# Side chains at a nanobody interface with a FeoA-like domain

The surface covered by this nanobody ran from a helix, across neighbouring β-strands, to a stretch of loops. It offered a hydrophobic patch between helix and strands, backbone available for hydrogen bonding, and charged side chains on either flank. It belonged to the ferrous iron transporter FeoA-like domain-containing protein from Sphingomonadales. All structures and binding outcomes described here were computed rather than measured.

Target sequence: MSPTKASLPVRLDELPLKSPARIASIEWAALVPAEARRLRELGFDEGMAIETLHSGSMLGRDPIACRVGRMTIALRRAAASAIMVEPT

Starting nanobody: EVQLLESGGGEVQPGGSLRLSCAASGFTFSSLYMSWYRQAPGKQREWVSVILDDGNLLYAESVKGRFTISRDNAKNTLYLQMSSLRAEDTAVYYCTSKDTFFELDDDGGDYWGQGTLVTVKP

Predicted complex (target, then binder):
Amino acid sequence: MSPTKASLPVRLDELPLKSPARIASIEWAALVPAEARRLRELGFDEGMAIETLHSGSMLGRDPIACRVGRMTIALRRAAASAIMVEPT
Amino acid sequence: EVQLLESGGGEVQPGGSLRLSCAASGFTFSSLYMSWYRQAPGKQREWVSVILDDGNLLYAESVKGRFTISRDNAKNTLYLQMSSLRAEDTAVYYCTSKDTFFELDDDGGDYWGQGTLVTVKP
Repeated sequence: MSPTKASLPVRLDELPLKSPARIASIEWAALVPAEARRLRELGFDEGMAIETLHSGSMLGRDPIACRVGRMTIALRRAAASAIMVEPT
Repeated sequence: EVQLLESGGGEVQPGGSLRLSCAASGFTFSSLYMSWYRQAPGKQREWVSVILDDGNLLYAESVKGRFTISRDNAKNTLYLQMSSLRAEDTAVYYCTSKDTFFELDDDGGDYWGQGTLVTVKP
């Protein structure tokens, strides 16, 4: 019934766990300034491969552990919601 | 300035329990991500657990079900209750803190304690 919309970006906090994706955009202004600075220092940018791994709370999905390149990080859900990804 | 001081390490038999403490000062404790890391002799430092400012938490798979992280914001203290200890849990355990998102690799904290040794006898 519903049309399939391939390649539409989704928020990282809504991506199913253990799902590979690529960063489509980052809403930098929605991030806490210290978090934005740290993500820029780590080289977060459009086109990076990212994969969700697991999360702390099944109900809240917070924090969300992700692999980005060679790094593994844990993001608060609010920060993850500022990152749009395209499933690959 | 931020200071973290771990305590509670010691020798224990396999299957035994220990409670580690980390006393924190020099910041608003309730607003930080707090973590435990450990380093066994000759091995890379590894993440054990993190607790967020709202009480949400994650554990490494190797300790899930056996270790419990908690915090007491009134006392500015982070805890790690360890049970069902095994020889492979022998390591120096470090308390860490960070005021932003959390890196789970060996560079996951802005501030580090000096560590407390846990030895599980074979």

Residues are numbered sequentially along each chain, not by an antibody scheme. In the starting model, the binder's CDR3 loop set F101 against target R38, L39, L42 and L75, while L104 lay along the target strand from T72 to A74. From CDR2, D53 and D54 formed salt bridges with target R76, and L58 rested on target H54, S55 and P63. In CDR1, Y33 also leaned on target R76.

Each candidate was made from, and compared with, the best design so far, called the reference.

## 1. Y59H

The CDR2 substitution Y59H came out ahead of the starting design in the prediction. Tyrosine had made no steady contact, and histidine only grazed target H54. Elsewhere, binder T100 gained packing with target R38 and binder E103 with target I73, while F102 and D105 lost hydrogen bonds to the target strand. These mixed changes did not clearly explain the gain. Y59H was carried forward.

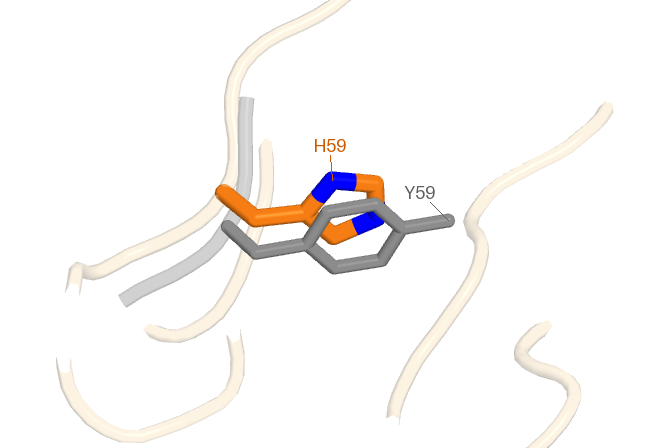
Y59H, with the old side chain in gray and the new in orange; target residues, blue in close-ups, are too distant to be drawn here. The close-ups each come from a single predicted structure, whose polar contacts are dashed; the discussion ignores those that don't recur across predictions.

## 2. L58Q and F102D

This candidate combined L58Q in CDR2 with F102D in CDR3, and it scored far below the reference. L58 had covered target H54, S55, P63 and A65, whereas F102 only brushed target T72 to A74. The variant could not be placed reliably on the target. Burying polar groups costs them their water, which may have mattered at either position.

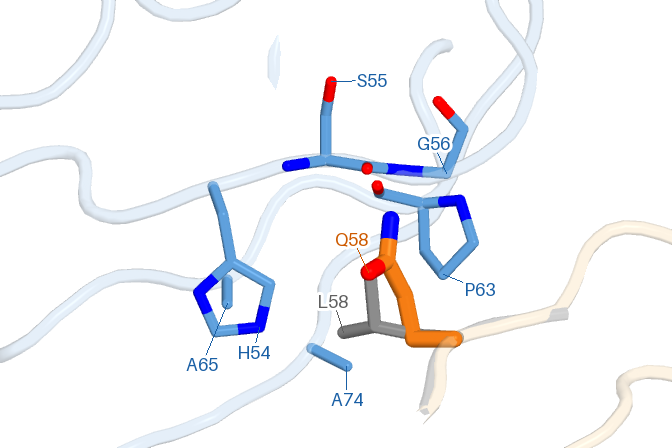
L58Q, laid onto the earlier design's pose, beside target H54, S55, P63 and A65.

## 3. L104P

In CDR3, L104P was predicted to impair binding severely. Leucine had packed along target T72, I73 and A74, with its backbone hydrogen-bonded to that of T72. No dependable complex emerged with proline. Because proline lacks an amide hydrogen and restricts the backbone, it probably disrupted this strand-like pairing.

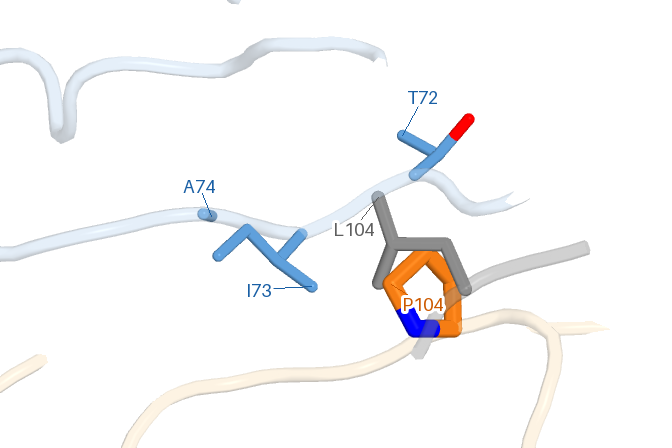
L104P alongside target T72, I73 and A74.

## 4. T100W

The CDR3 substitution T100W came out far behind in the prediction. Threonine had sat against R38 on the target helix, but with tryptophan the binder's position became uncertain. The large indole ring may have been hard to accommodate so close to the helix.

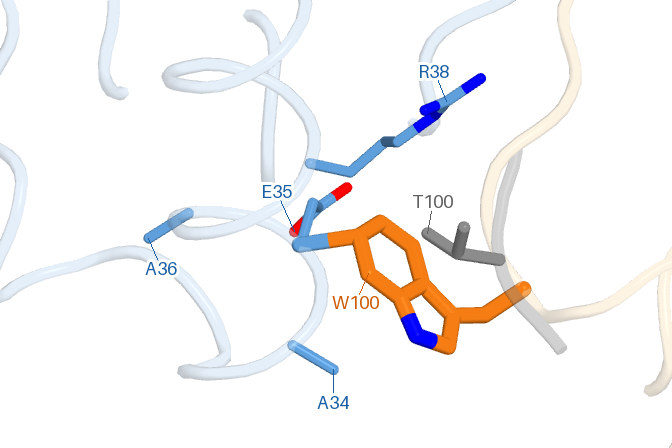
T100W near target A34, E35, A36 and R38.

## 5. T100Y and D106Y

With T100Y and D106Y, both in CDR3, the candidate scored below the reference. Y100 lay against target A34 and E35 instead of R38, and binder Y33 lost its hydrogen bond to target R76. Position 106 had no steady contact with either side chain. That made the shift at 100 the likelier cause, although the pair did not isolate it.

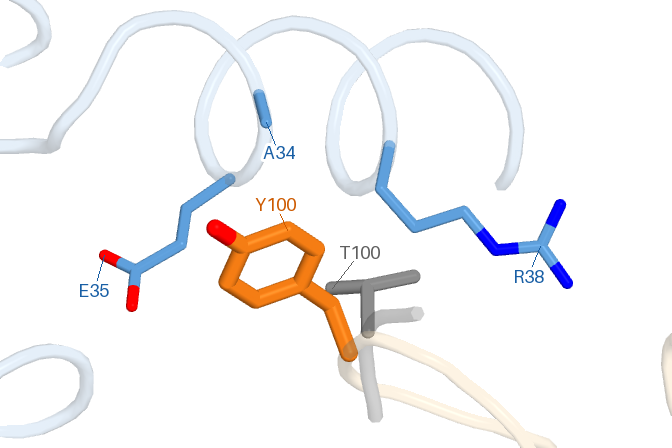
T100Y with target A34, E35 and R38.

## 6. T100S

On its own, T100S was predicted to impair binding. Serine also settled on target A34 and E35 rather than R38. Binder F102 regained a backbone hydrogen bond with target A74, but binder D54 lost its salt bridge to target R76. Serine keeps threonine's hydroxyl and lacks its methyl, so the branched shape seemed to matter beyond simply being small.

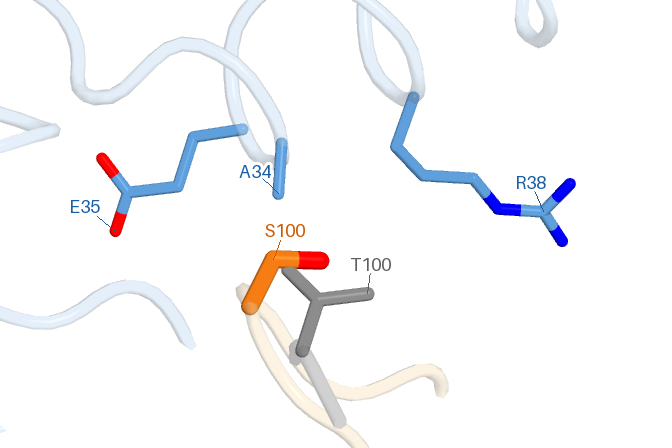
T100S beside target A34, E35 and R38.

## 7. L58R and L104F

Pairing L58R in CDR2 with L104F in CDR3 put the candidate far behind in the prediction. Both leucines had been well packed, L58 around target P63 and L104 along the target strand, and their replacements gave no trustworthy arrangement to inspect. A buried charge at 58 or a rigid ring at 104 could each have been responsible.

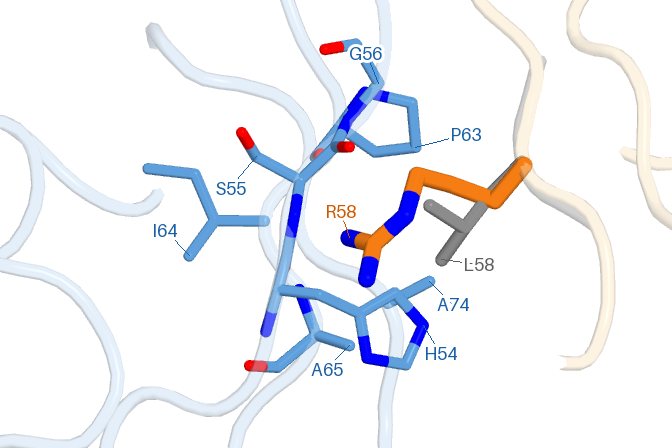
L58R, superimposed on the earlier design's pose, near target H54, S55, P63 and A65.

## 8. F101I

The CDR3 substitution F101I scored above the reference. Phenylalanine had touched target E35, R38, L39, L42 and L75. Isoleucine kept E35 and L39, reached I73, and made a backbone hydrogen bond to R38. Nearby, binder T100 gained a hydrogen bond to the backbone of target A34, and binder K98 packed against R38, though binder E103 left I73.

A smaller, branched hydrophobe may have let the loop sit more snugly against the helix. F101I joined Y59H in the reference.

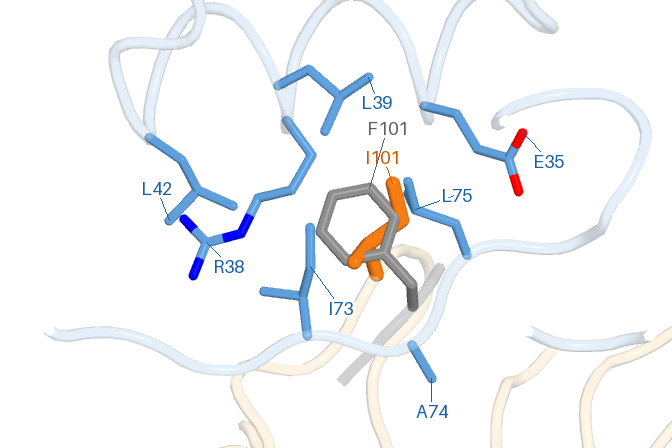
F101I among target E35, R38, L39, L42, I73 and L75.

## 9. L52I and N56R

Together, the CDR2 substitutions L52I and N56R were predicted to impair binding greatly. I52 kept leucine's contacts with target P63 and R76, and R56 replaced a hydrogen bond to target D62 with a salt bridge. However, binder Y33 lost its hydrogen bonds to target E35 and R76, and binder D54 lost its bridge to R76. Disturbing that network apparently outweighed the new charge pair, and either substitution could have done it.

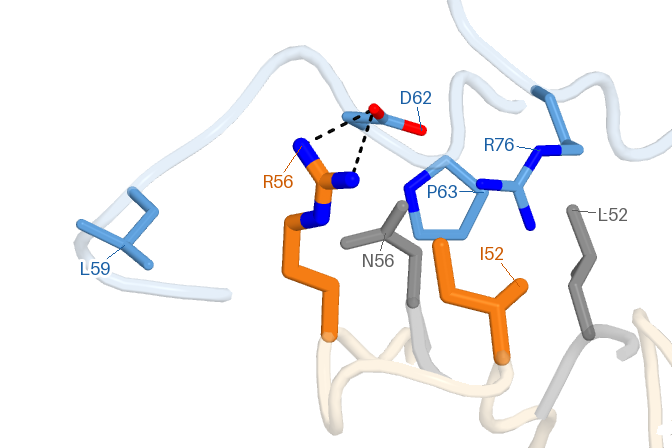
N56R and L52I with target D62, P63 and R76.

## 10. L32R and G109A

Carrying L32R in CDR1 and G109A in CDR3, this candidate came out ahead in the prediction. Neither position touched the target steadily, before or after. Binder H59 gained a backbone hydrogen bond to target H54, while K98 stopped packing on target R38 and T100 lost its bond to target A34. The contacts left the gain unexplained, and neither substitution could be credited alone. Both were carried forward.

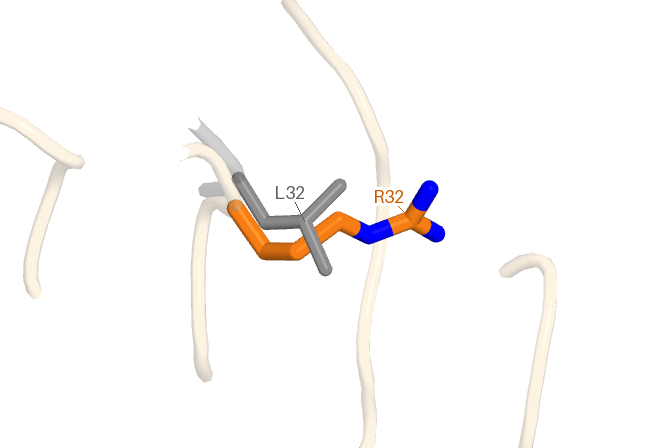
L32R, with no target residue near enough to be drawn.

## 11. D105L

D105L, in CDR3, scored far below the reference. Aspartate had hydrogen-bonded to target T72, and leucine merely rested against it. The backbone hydrogen bonds from binder H59 and I101 disappeared too, as did the contact of binder E103 with target M71. Leucine cannot partner a threonine hydroxyl, which suggested that this spot favored a polar side chain.

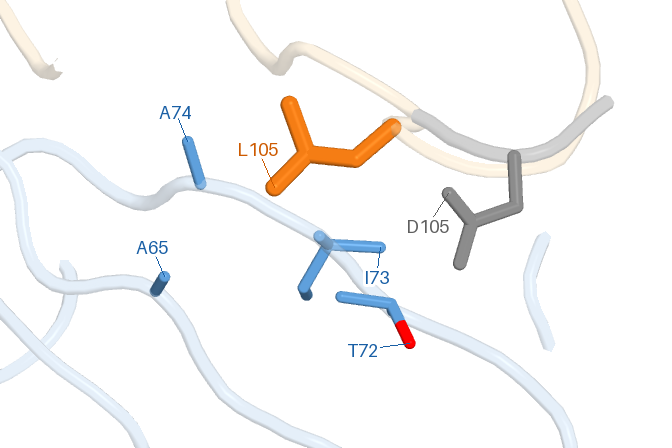
D105L near target A65, T72, I73 and A74.

## 12. D53G

The CDR2 substitution D53G was predicted to impair binding sharply. Aspartate had formed a salt bridge with target R76, whereas glycine made no lasting contact, and the hydrogen bond from binder Y33 to R76 also went. The carboxylate probably helped hold the arginine where other binder residues could reach it, though glycine may also have loosened the loop.

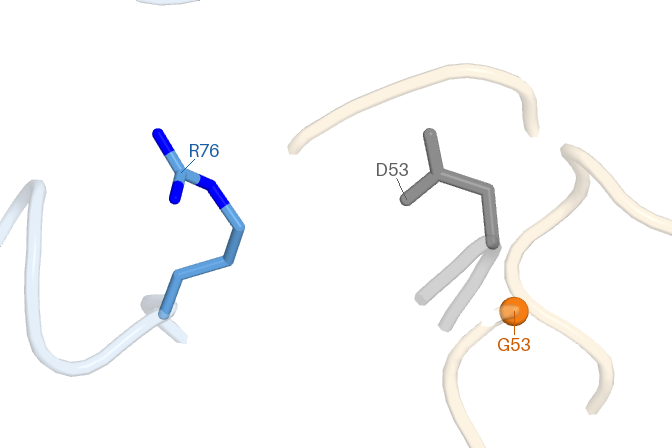
D53G beside target R76.

## 13. Y33F and E103L

Y33F in CDR1, combined with E103L in CDR3, came out far behind in the prediction. Lacking the hydroxyl, F33 leaned on target R76 without tyrosine's hydrogen bonds to E35 and R76. L103 touched target L42 and I73 as well as glutamate's partner, M71. The lost hydrogen bonds offered a plausible explanation, but removing a negative charge near target R38 could also have contributed.

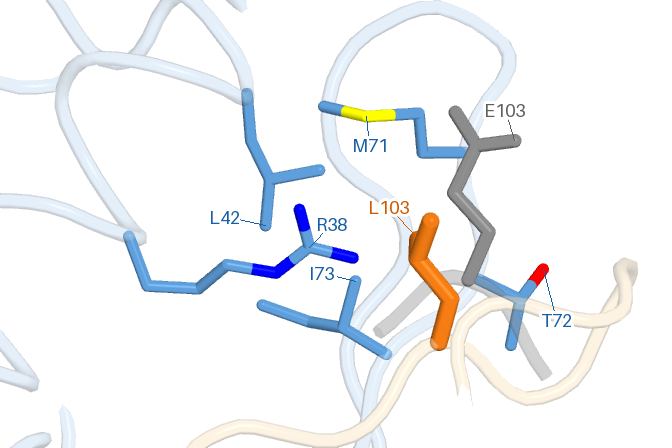
E103L with target R38, L42, M71 and I73.

## 14. E103W and L104M

The adjacent CDR3 substitutions E103W and L104M scored far below the reference. Tryptophan spread beyond target M71 to R38, L42 and I73. Methionine touched target A65 and T72 but gave up leucine's backbone bond to T72 and its packing on I73 and A74. Binder D54 and T100 also lost their contacts with target R76 and R38, respectively. Broader coverage seemingly did not make up for a poorly seated loop.

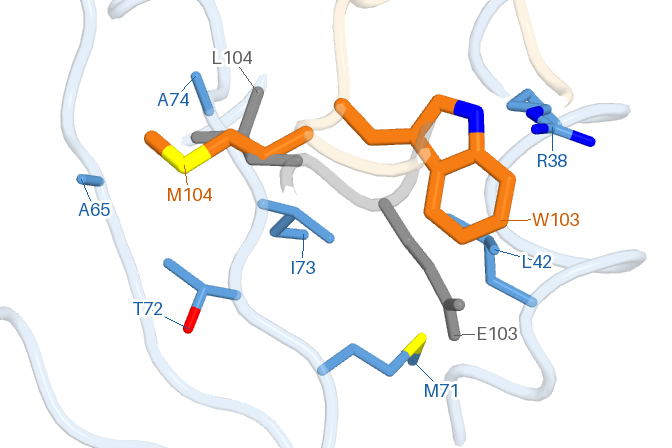
L104M and E103W among target R38, L42, A65 and M71 to A74.

## 15. T100D

A large impairment of binding was predicted for T100D in CDR3. Aspartate stayed against target R38 and added a salt bridge to it. Yet binder I101 lost its backbone hydrogen bond to that arginine, H59 lost its bond to target H54, and L58 left target A65, despite some gains elsewhere. The charge may have drawn R38 into a less useful position. Threonine had now scored above larger, smaller and charged replacements.

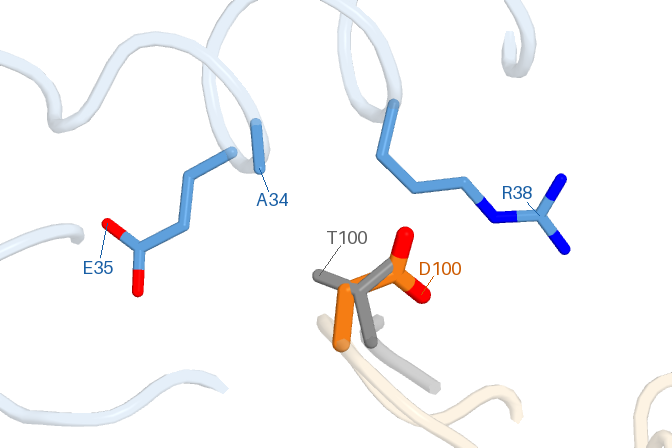
T100D next to target A34, E35 and R38.

## 16. L58F and I101A

With L58F in CDR2 and I101A in CDR3, the candidate fell far behind in the prediction. Its placement on the target was too uncertain to interpret. Alanine was probably too short to cover target E35, L39, I73 and L75 as isoleucine had, and phenylalanine may have crowded leucine's site by target P63. Their effects could not be separated.

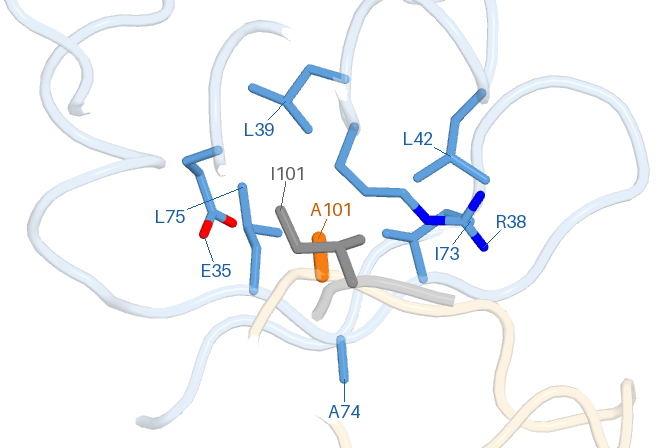
I101A facing target E35, R38, L39, L42, I73 and L75.

## 17. D54Y and H59N

D54Y and H59N, both in CDR2, scored far below the reference. Tyrosine replaced aspartate's like-charge approach to target D62 with a hydrogen bond, but could only pack against target R76. Binder D53 and Y33 lost their polar links to R76 as well, and N59 skimmed target H54 without histidine's backbone bond. Relieving the repulsion appeared to be worth less than these interactions, though neither substitution was tested alone.

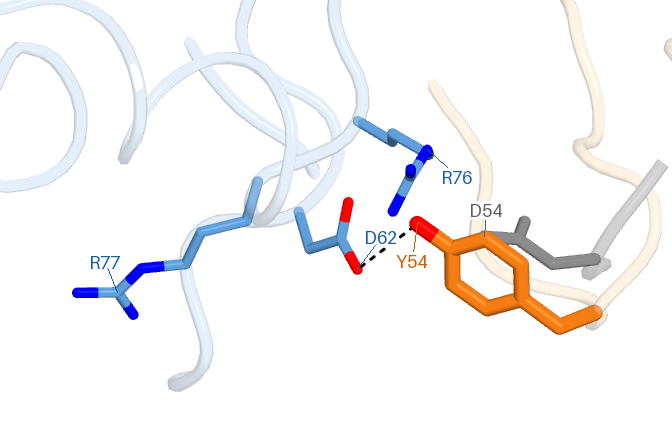
D54Y with target D62, R76 and R77.

## 18. L58F and L104P

Combining L58F in CDR2 with L104P in CDR3 was predicted to impair binding heavily. L58 had packed around target P63 and L104 had paired with target T72, but the variant yielded no reliable bound structure. L104P alone had done the same on an earlier reference, so this candidate revealed little about phenylalanine at 58.

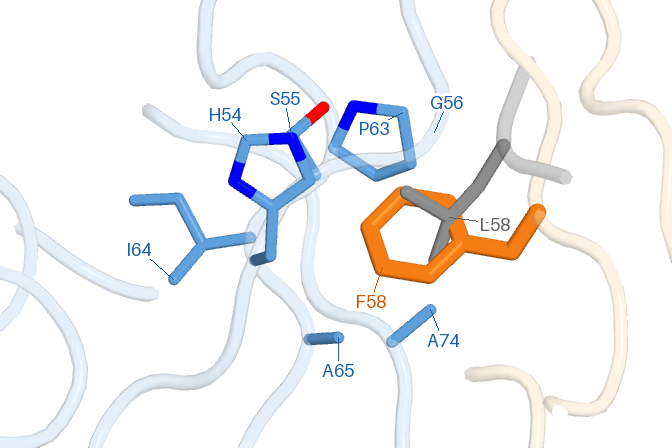
L58F near target H54, S55, P63 and A65.

## The best design and what the predictions favored

Candidate 10 was the best overall. It carried L32R, Y59H, F101I and G109A, scored far above the starting design, and had a confidently modelled interface.

Its sequence: EVQLLESGGGEVQPGGSLRLSCAASGFTFSSRYMSWYRQAPGKQREWVSVILDDGNLLHAESVKGRFTISRDNAKNTLYLQMSSLRAEDTAVYYCTSKDTIFELDDDGADYWGQGTLVTVKP

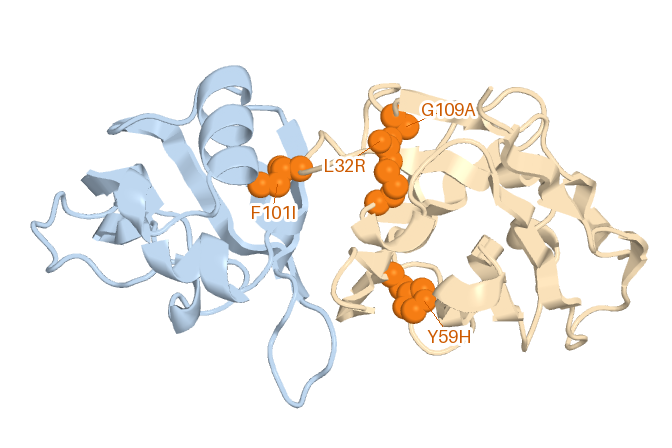
The whole final complex, with the target in pale blue, the binder in pale orange and side chains that differ from the start as orange spheres.

Against the target's helix and strand, the predictions favored a closely fitted CDR3. That meant threonine at 100 beside target R38, and a hydrophobe at 101 against target L39, I73 and L75, with isoleucine preferred to phenylalanine. It also meant leucine at 104, its backbone free to pair with target T72, and a hydrogen-bonding aspartate at 105.

Around target R76, the predictions favored keeping binder Y33, D53 and D54 together, with the clearest evidence for D53. Leucine at binder position 58 appeared to suit the surface around target P63, although it was only ever changed alongside another residue. Histidine was preferred to tyrosine at 59, and binder R32 and A109 were supported only as a pair.

The predictions argued against proline at 104, aromatic bulk at 100, and replacing polar partners with hydrophobic ones. They also disfavored candidates that gained a salt bridge or wider packing while giving up established bonds to target R38, T72 or R76.